# Side-chain choices for a minibinder against a Bacillaceae helix-turn-helix protein

The target is a helix-turn-helix conjugative transposon-like domain-containing protein from Bacillaceae, possibly one domain of it. Its binding site spans helices and loops, mixing aliphatic and aromatic side chains with charged ones.

Target sequence: MTTLYKLIERVKKDDEKAVEELLQRLSPKVKSAAQAACASEREDIKQELNVKIVQAAKKFSFEYTPGFWETVLKEGQQKQ

The binder has 71 residues and meets the site with two helices and their connecting loop.

Starting design: PSLRERMILQNIETAFEIALGSPLGSAAKITLFDIIIELIEALFESMGRPLSPEERRIFDEAKRDFRRAVQ

Predicted complex (target, then binder):
Amino acid sequence: MTTLYKLIERVKKDDEKAVEELLQRLSPKVKSAAQAACASEREDIKQELNVKIVQAAKKFSFEYTPGFWETVLKEGQQKQ
Amino acid sequence: PSLRERMILQNIETAFEIALGSPLGSAAKITLFDIIIELIEALFESMGRPLSPEERRIFDEAKRDFRRAVQ
Repeated sequence: MTTLYKLIERVKKDDEKAVEELLQRLSPKVKSAAQAACASEREDIKQELNVKIVQAAKKFSFEYTPGFWETVLKEGQQKQ
Repeated sequence: PSLRERMILQNIETAFEIALGSPLGSAAKITLFDIIIELIEALFESMGRPLSPEERRIFDEAKRDFRRAVQ
């Protein structure tokens, strides 16, 4: 049970320190991606990447909910 | 697919939607998708067992599919 899973759970709750830590861990990759842009656009691209990374992290699902998948499959079968 | 593989695919779909809909050029979209995918990989590796070879192929195929979609 490691810090990354707990870090993402805190990000889902909008914990500002967790968001900062997540983005710090990913900062080298974000910086590298922005280097391909011209200097006037780099900060805007970095900010957009950070925004989207946080959006994705908040939507990650790590729980299996048996009724959810069974319900989706049953609806598909009924329509056929 | 296994239940774990279905969870992986659900998270990959989220990554696809977010990166594809971003206001970024194709190269930056690809990098955004790769960052999100690698984060998902790390999370599933930490959740009790390493990724299987088949699970790794799912992630690798997702990266190739995204590159194709934005090029």

All structures and binding effects here are a computer model's estimates, with no experiment behind them. Each mutant is built from and compared with the incumbent, the best design so far. Residues belong to the binder unless marked as the target's.

## Met7Arg + Met47Ser

What follows when one methionine in each helix turns polar? Predicted affinity holds about level, and the incumbent stays. Both methionines rest against target Phe62. Arg7 instead hydrogen-bonds to that residue's backbone and touches target Glu63, while Ser47 has no stable partner. A new salt bridge from Arg4 to target Glu63 may help offset the lost packing.

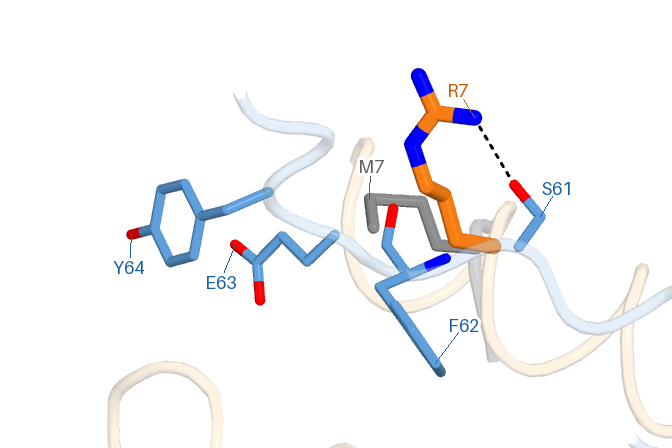
Met7Arg, with the old side chain gray, the new one orange, and target Phe62 and Glu63 among the blue residues. These views use one predicted model apiece and draw its polar contacts as dashes; the text goes by what most predictions agree on, which may be fewer bonds.

## Met7Arg + Leu39Ala

What if that arginine accompanies an alanine in helix 2? This mutant comes out behind in the prediction. Arg7 forms a salt bridge with target Glu63, but shortening Leu39 gives up target Leu4 and Leu22, keeping only target Phe60. An underfilled hydrophobic patch is the likely cost.

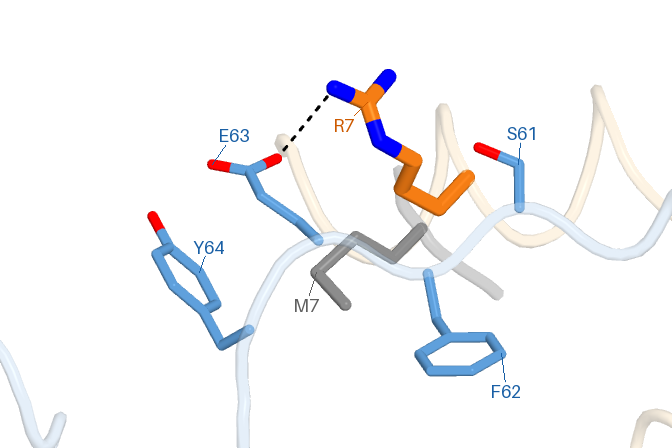
Met7Arg beside target Phe62, Glu63 and Tyr64.

## Leu3Phe + Leu32Pro

How do phenylalanine and proline serve in place of two helical leucines? They are expected to reduce affinity greatly. Leu3 originally meets target Tyr64, and Leu32 target Leu49 and Lys52. The mutant cannot be placed reliably, so its contacts are unknown, though proline plausibly disrupts helix 2.

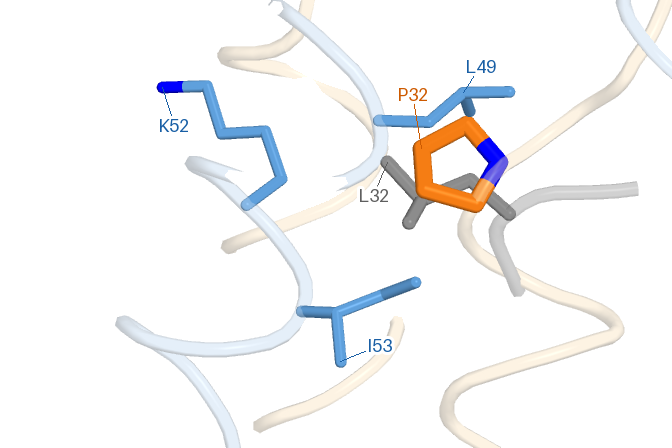
Leu32Pro, overlaid on the earlier design's pose, with target Leu49, Lys52 and Ile53.

## Pro23Arg + Ser46Glu

What do new charges in the loop and helix 2 bring? The pair comes out ahead in the prediction and becomes the incumbent. Where proline simply touches target Glu48, Arg23 adds a salt bridge and a backbone hydrogen bond. Ser46 has no regular partner, whereas Glu46 lies against target Thr3 and Leu4 and hydrogen-bonds to the backbone of target Leu4 and Tyr5. A carboxylate suits the exposed amides at a helix's start, but either replacement could account for the gain.

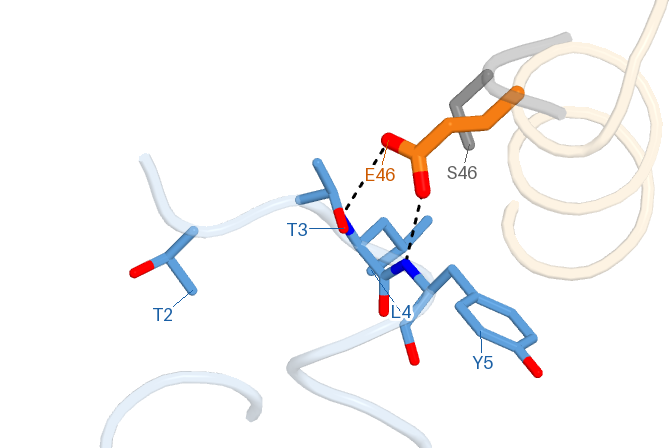
Ser46Glu with target Thr3, Leu4 and Tyr5.

## Leu43Phe + Phe44Asn

Suppose helix 2 gains a ring at one position and loses one at the next? Predicted affinity falls. Leu43 nestles among target Leu4, Tyr5, Ile8, Phe60 and Phe62, while Phe43 retains only target Tyr5 and Phe62. Asn44 loses its predecessor's contact with target Phe62. Both replacements may loosen the hydrophobic fit.

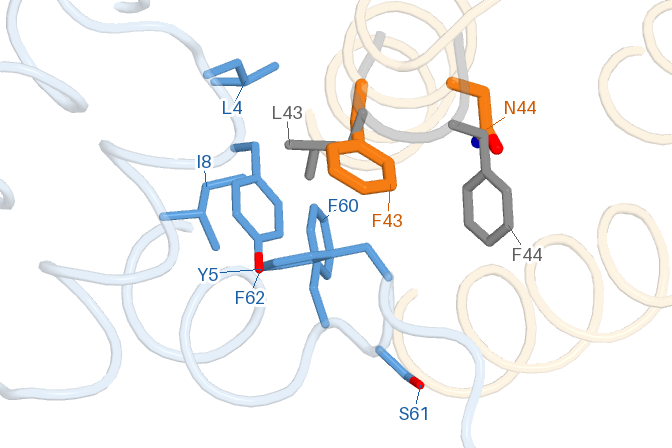
Leu43Phe + Phe44Asn with target Tyr5, Ile8, Phe60 and Phe62.

## Arg23Tyr + Glu46Asp

Where do an aromatic loop residue and a shorter acid leave us? The prediction is roughly unchanged, and neither is kept. Tyr23 loses the salt bridge to target Glu48 but preserves the backbone hydrogen bond. Asp46 trades glutamate's contacts for one with target Thr2. The lost bonds therefore seem dispensable.

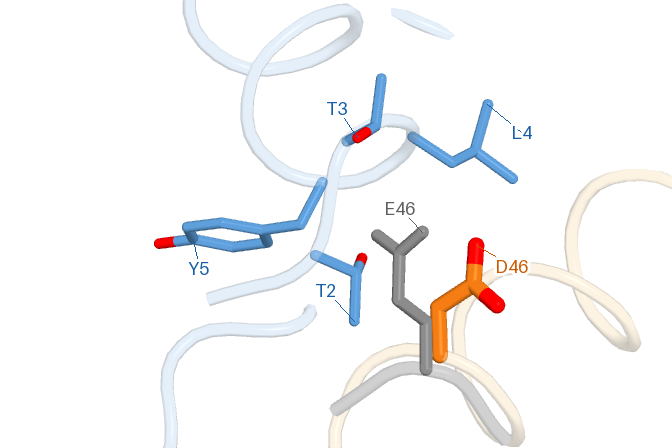
Glu46Asp near target Thr2, Leu4 and Tyr5.

## Met7Glu + Met47Lys

How do opposite charges compare with the two methionines? They tie in the prediction, so the methionines remain. Glu7 leaves target Phe62 and hydrogen-bonds to the backbone of target Tyr64. Lys47 bonds to the backbone of target Phe62 instead of packing against the residue. Polar contacts may be compensating for nonpolar ones.

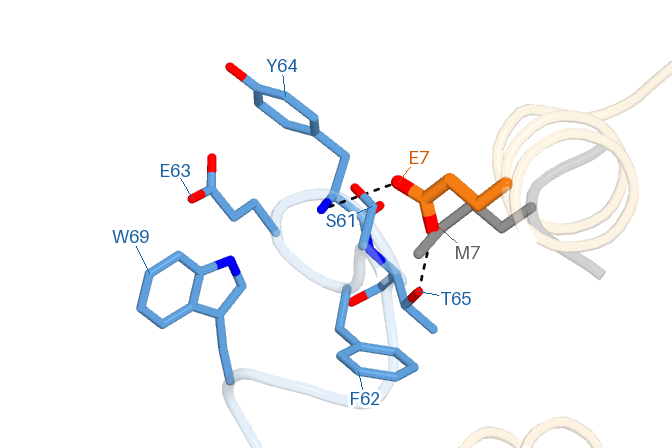
Met7Glu alongside target Phe62 and Tyr64.

## Ile18Val + Ile35Val

What does trimming one carbon from each helix do? It is expected to reduce affinity. Val18 keeps target Lys52 and Ala56 but no longer reaches target Gln55. Val35 still meets target Leu26, Lys29 and Ile53, though perhaps less snugly.

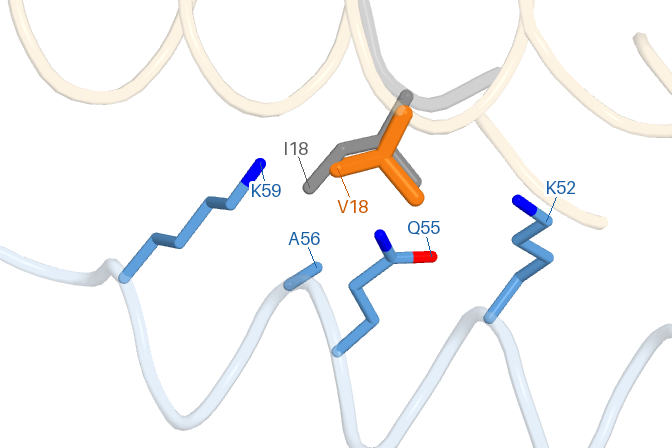
Ile18Val facing target Lys52, Gln55 and Ala56.

## Arg23Lys + Glu38Arg

What about lysine in the loop and a charge reversal in helix 2? Modelled affinity scarcely moves, and the incumbent stands. Lys23 retains only the backbone hydrogen bond to target Glu48. Arg38 replaces a salt bridge to target Lys29 with packing between like charges. The contacts do not explain why this is tolerated.

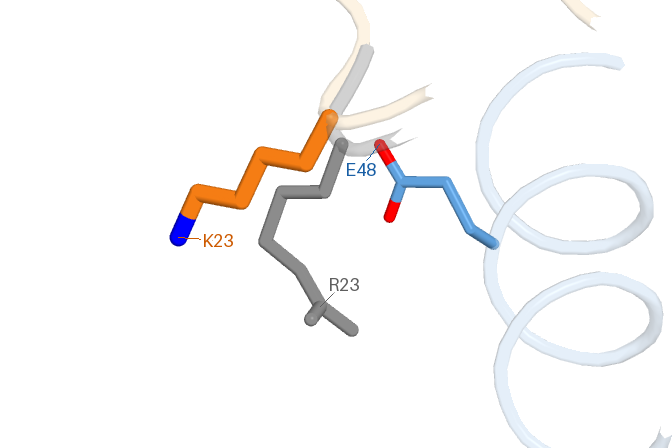
Arg23Lys next to target Glu48.

## Met7Leu + Ile35Gln

How does leucine in helix 1 fare with glutamine in helix 2? The prediction puts this mutant behind. Leu7 exchanges target Phe62 and Tyr64 for target Trp69. Gln35 keeps target Lys29 but loses target Leu26 and Ile53, nonpolar neighbors that probably suit an amide poorly.

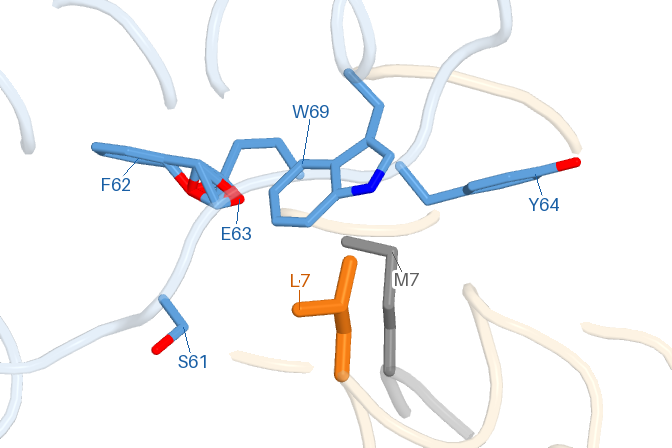
Met7Leu with target Phe62, Tyr64 and Trp69.

## Ile18Tyr + Ile35His

And if rings replace these two isoleucines? Expected affinity drops sharply. Tyr18 adds hydrogen bonds to target Gln55 and the backbone of target Lys52, while His35 loses target Leu26 and Lys29 and picks up target Val30. Asn11, Ser22 and Arg23 each lose a contact, suggesting that the added bulk shifts the binder.

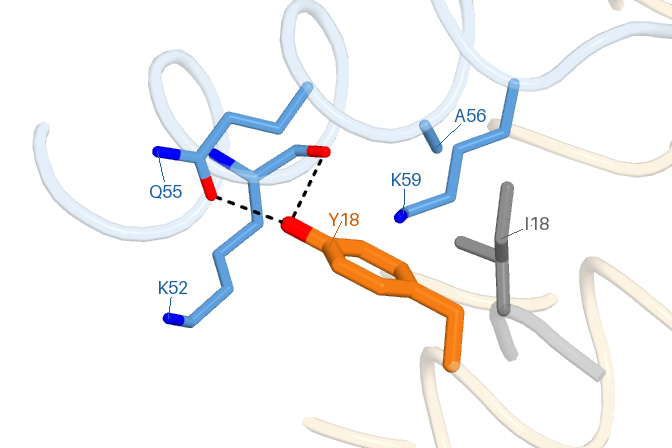
Ile18Tyr among target Lys52, Gln55, Ala56 and Lys59.

## Leu3Ile + Glu46Ser

What happens with isoleucine early in helix 1 and serine restored in helix 2? The computed result is about even, and neither carries forward. Ile3 touches target Tyr64 as leucine does. Ser46 loses glutamate's hydrogen bonds and only grazes target Tyr5, hinting that the earlier gain owes more to Pro23Arg.

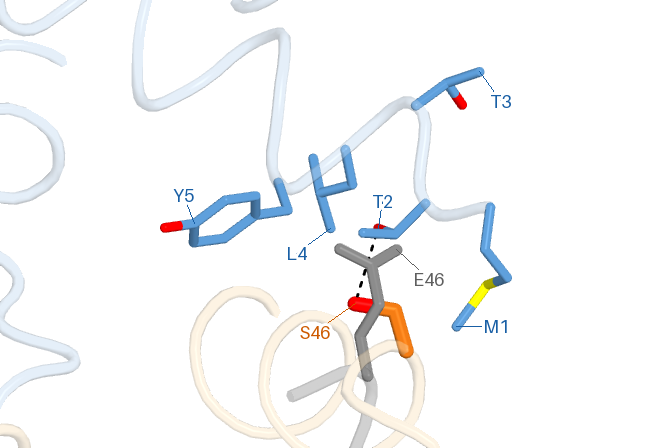
Glu46Ser beside target Thr3, Leu4 and Tyr5.

## Ile18His + Met47Tyr

What comes of histidine in helix 1 and tyrosine in helix 2? Together they are expected to reduce affinity. His18 keeps isoleucine's partners and bonds to the backbone of target Lys52, while position 47 switches from target Phe62 to target Tyr5. Asn11, Ser22 and Arg23 again lose contacts, so a ring at 18 may unsettle the surrounding interface.

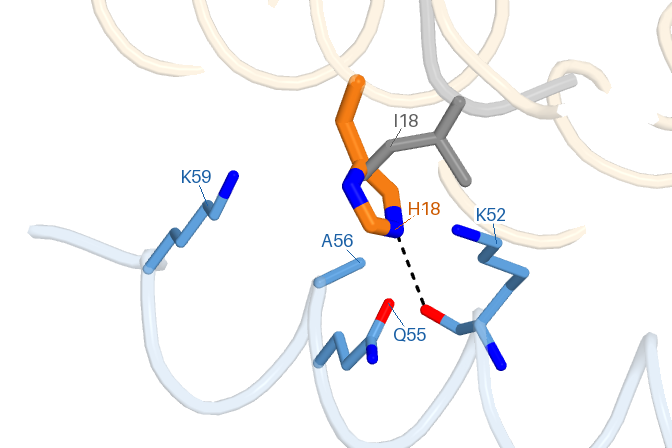
Ile18His with target Lys52, Gln55 and Ala56.

## Arg23Lys + Phe44Leu

How does the loop lysine combine with leucine in helix 2? Predicted binding is much the same, leaving the incumbent in place. Lys23 holds target Glu48 through packing and the backbone hydrogen bond, without the salt bridge. Leu44 lets go of target Phe62, apparently a minor contact for this position.

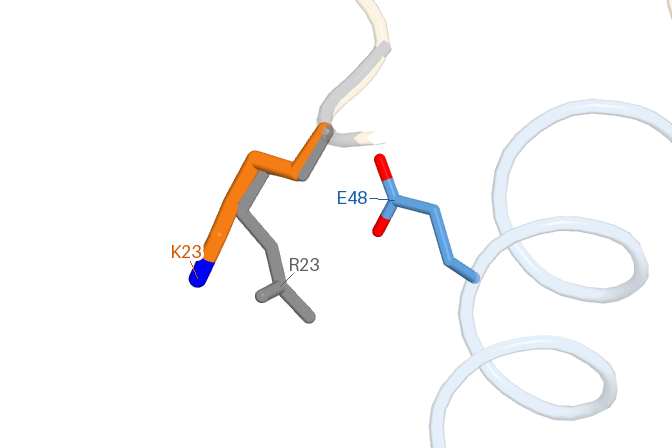
Arg23Lys opposite target Glu48.

## Ile36Tyr + Leu43Ile

What if two hydrophobic side chains in helix 2 change shape? The mutant comes out behind in the prediction. Tyr36 keeps target Ala56 and Phe60 and adds target Lys52 and Ile53, but Ile43 loses target Ile8 and Phe60. Arg23's backbone hydrogen bond also disappears. Crowding at 36 or poorer filling at 43 could be responsible.

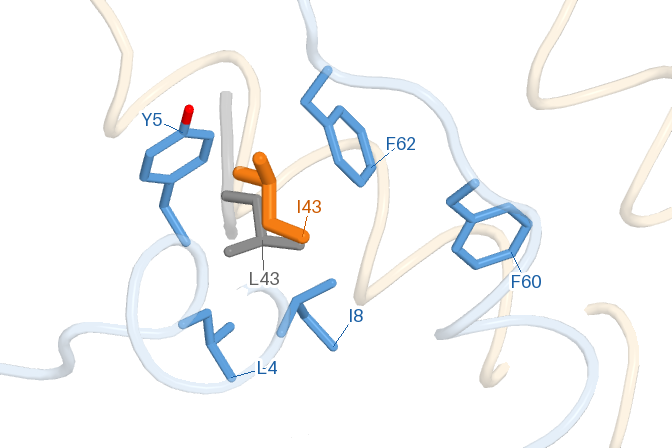
Leu43Ile amid target Leu4, Ile8, Phe60 and Phe62.

## Ser22Glu + Met47Ile

How does an acid in the loop do alongside isoleucine in helix 2? Affinity is expected to decline. Ile47 keeps target Phe62 and adds target Tyr5. Glu22 turns serine's contact with target Lys52 into a salt bridge, but sits near the negative target Glu48. Repulsion may displace the loop, since Arg23 and Leu24 both lose contacts.

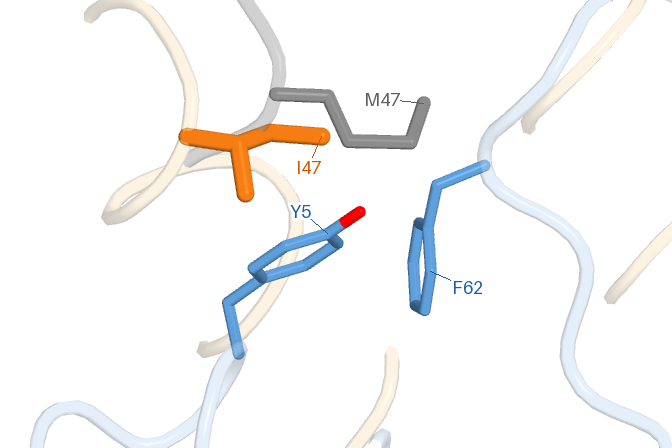
Met47Ile near target Tyr5 and Phe62.

## Thr31Arg + Met47Lys

What do two positive charges on helix 2 do? They are expected to enhance affinity, and this mutant becomes the incumbent. Thr31 touches only target Ala33, whereas the longer Arg31 also reaches target Ser32, hydrogen-bonding to its backbone and side chain. Position 47 moves from target Phe62 to target Tyr5. The new bonds make Arg31 the likelier contributor, although it is not tested alone.

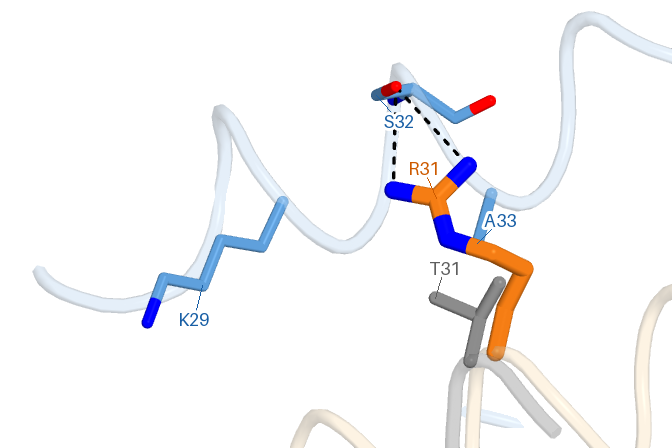
Thr31Arg with target Lys29, Ser32 and Ala33.

## Ile18Thr + Ala28Met

What if a side chain shrinks in helix 1 while another grows in helix 2? The prediction is about level, and neither replacement is adopted. Thr18 loses target Gln55. Ala28 only brushes target Leu49, while Met28 settles against target Ala33, Ile45 and Leu49. Contacts also come and go elsewhere, so gains and losses may cancel.

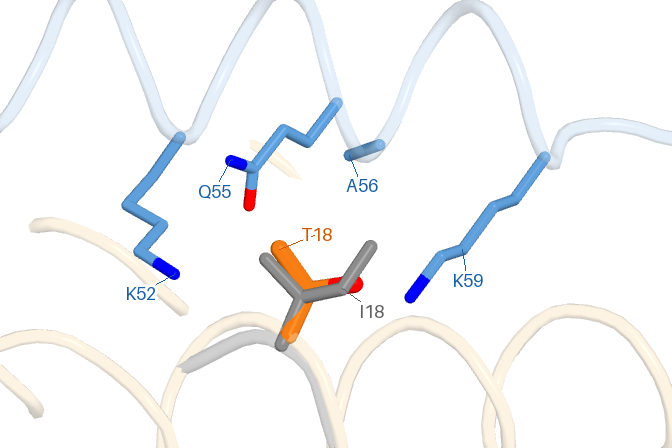
Ile18Thr, with the old binder overlaid on the new pose, beside target Lys52, Gln55 and Ala56.

## Pro23Arg + Thr31Arg + Ser46Glu + Met47Lys

The best design overall carries these four replacements. It comes out far ahead of the start in the prediction, with a confidently modelled interface.

Final design: PSLRERMILQNIETAFEIALGSRLGSAAKIRLFDIIIELIEALFEEKGRPLSPEERRIFDEAKRDFRRAVQ

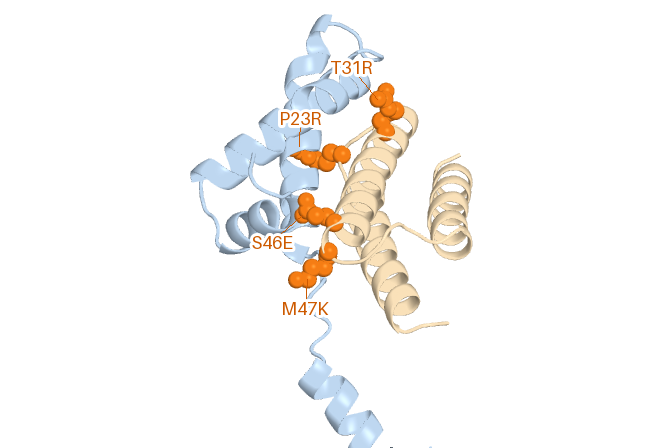
The whole final complex, with the target pale blue, the binder pale orange, and side chains that differ from the start as orange spheres.

So what does this target want from a binder? The predictions favor an aliphatic core: Ile18 against target Lys52, Gln55 and Ala56, Leu32 against target Leu49, Ile35 against target Leu26 and Ile53, and Ile36, Leu39 and Leu43 around target Phe60. Around that core they favor long polar side chains, with Arg31 reaching target Ser32 and Arg23 beside target Glu48. Lysine and tyrosine also serve at 23, keeping the backbone hydrogen bond, and positions 38 and 46 appear tolerant.

Because replacements come in pairs, individual effects remain inferences. Still, the predictions argue against proline within helix 2, rings at 18, 35, 36 or 43, smaller or polar residues at 35, alanine at 39, and an acid at 22. They tend to reward a well-fitted core over extra hydrogen bonds that disturb it.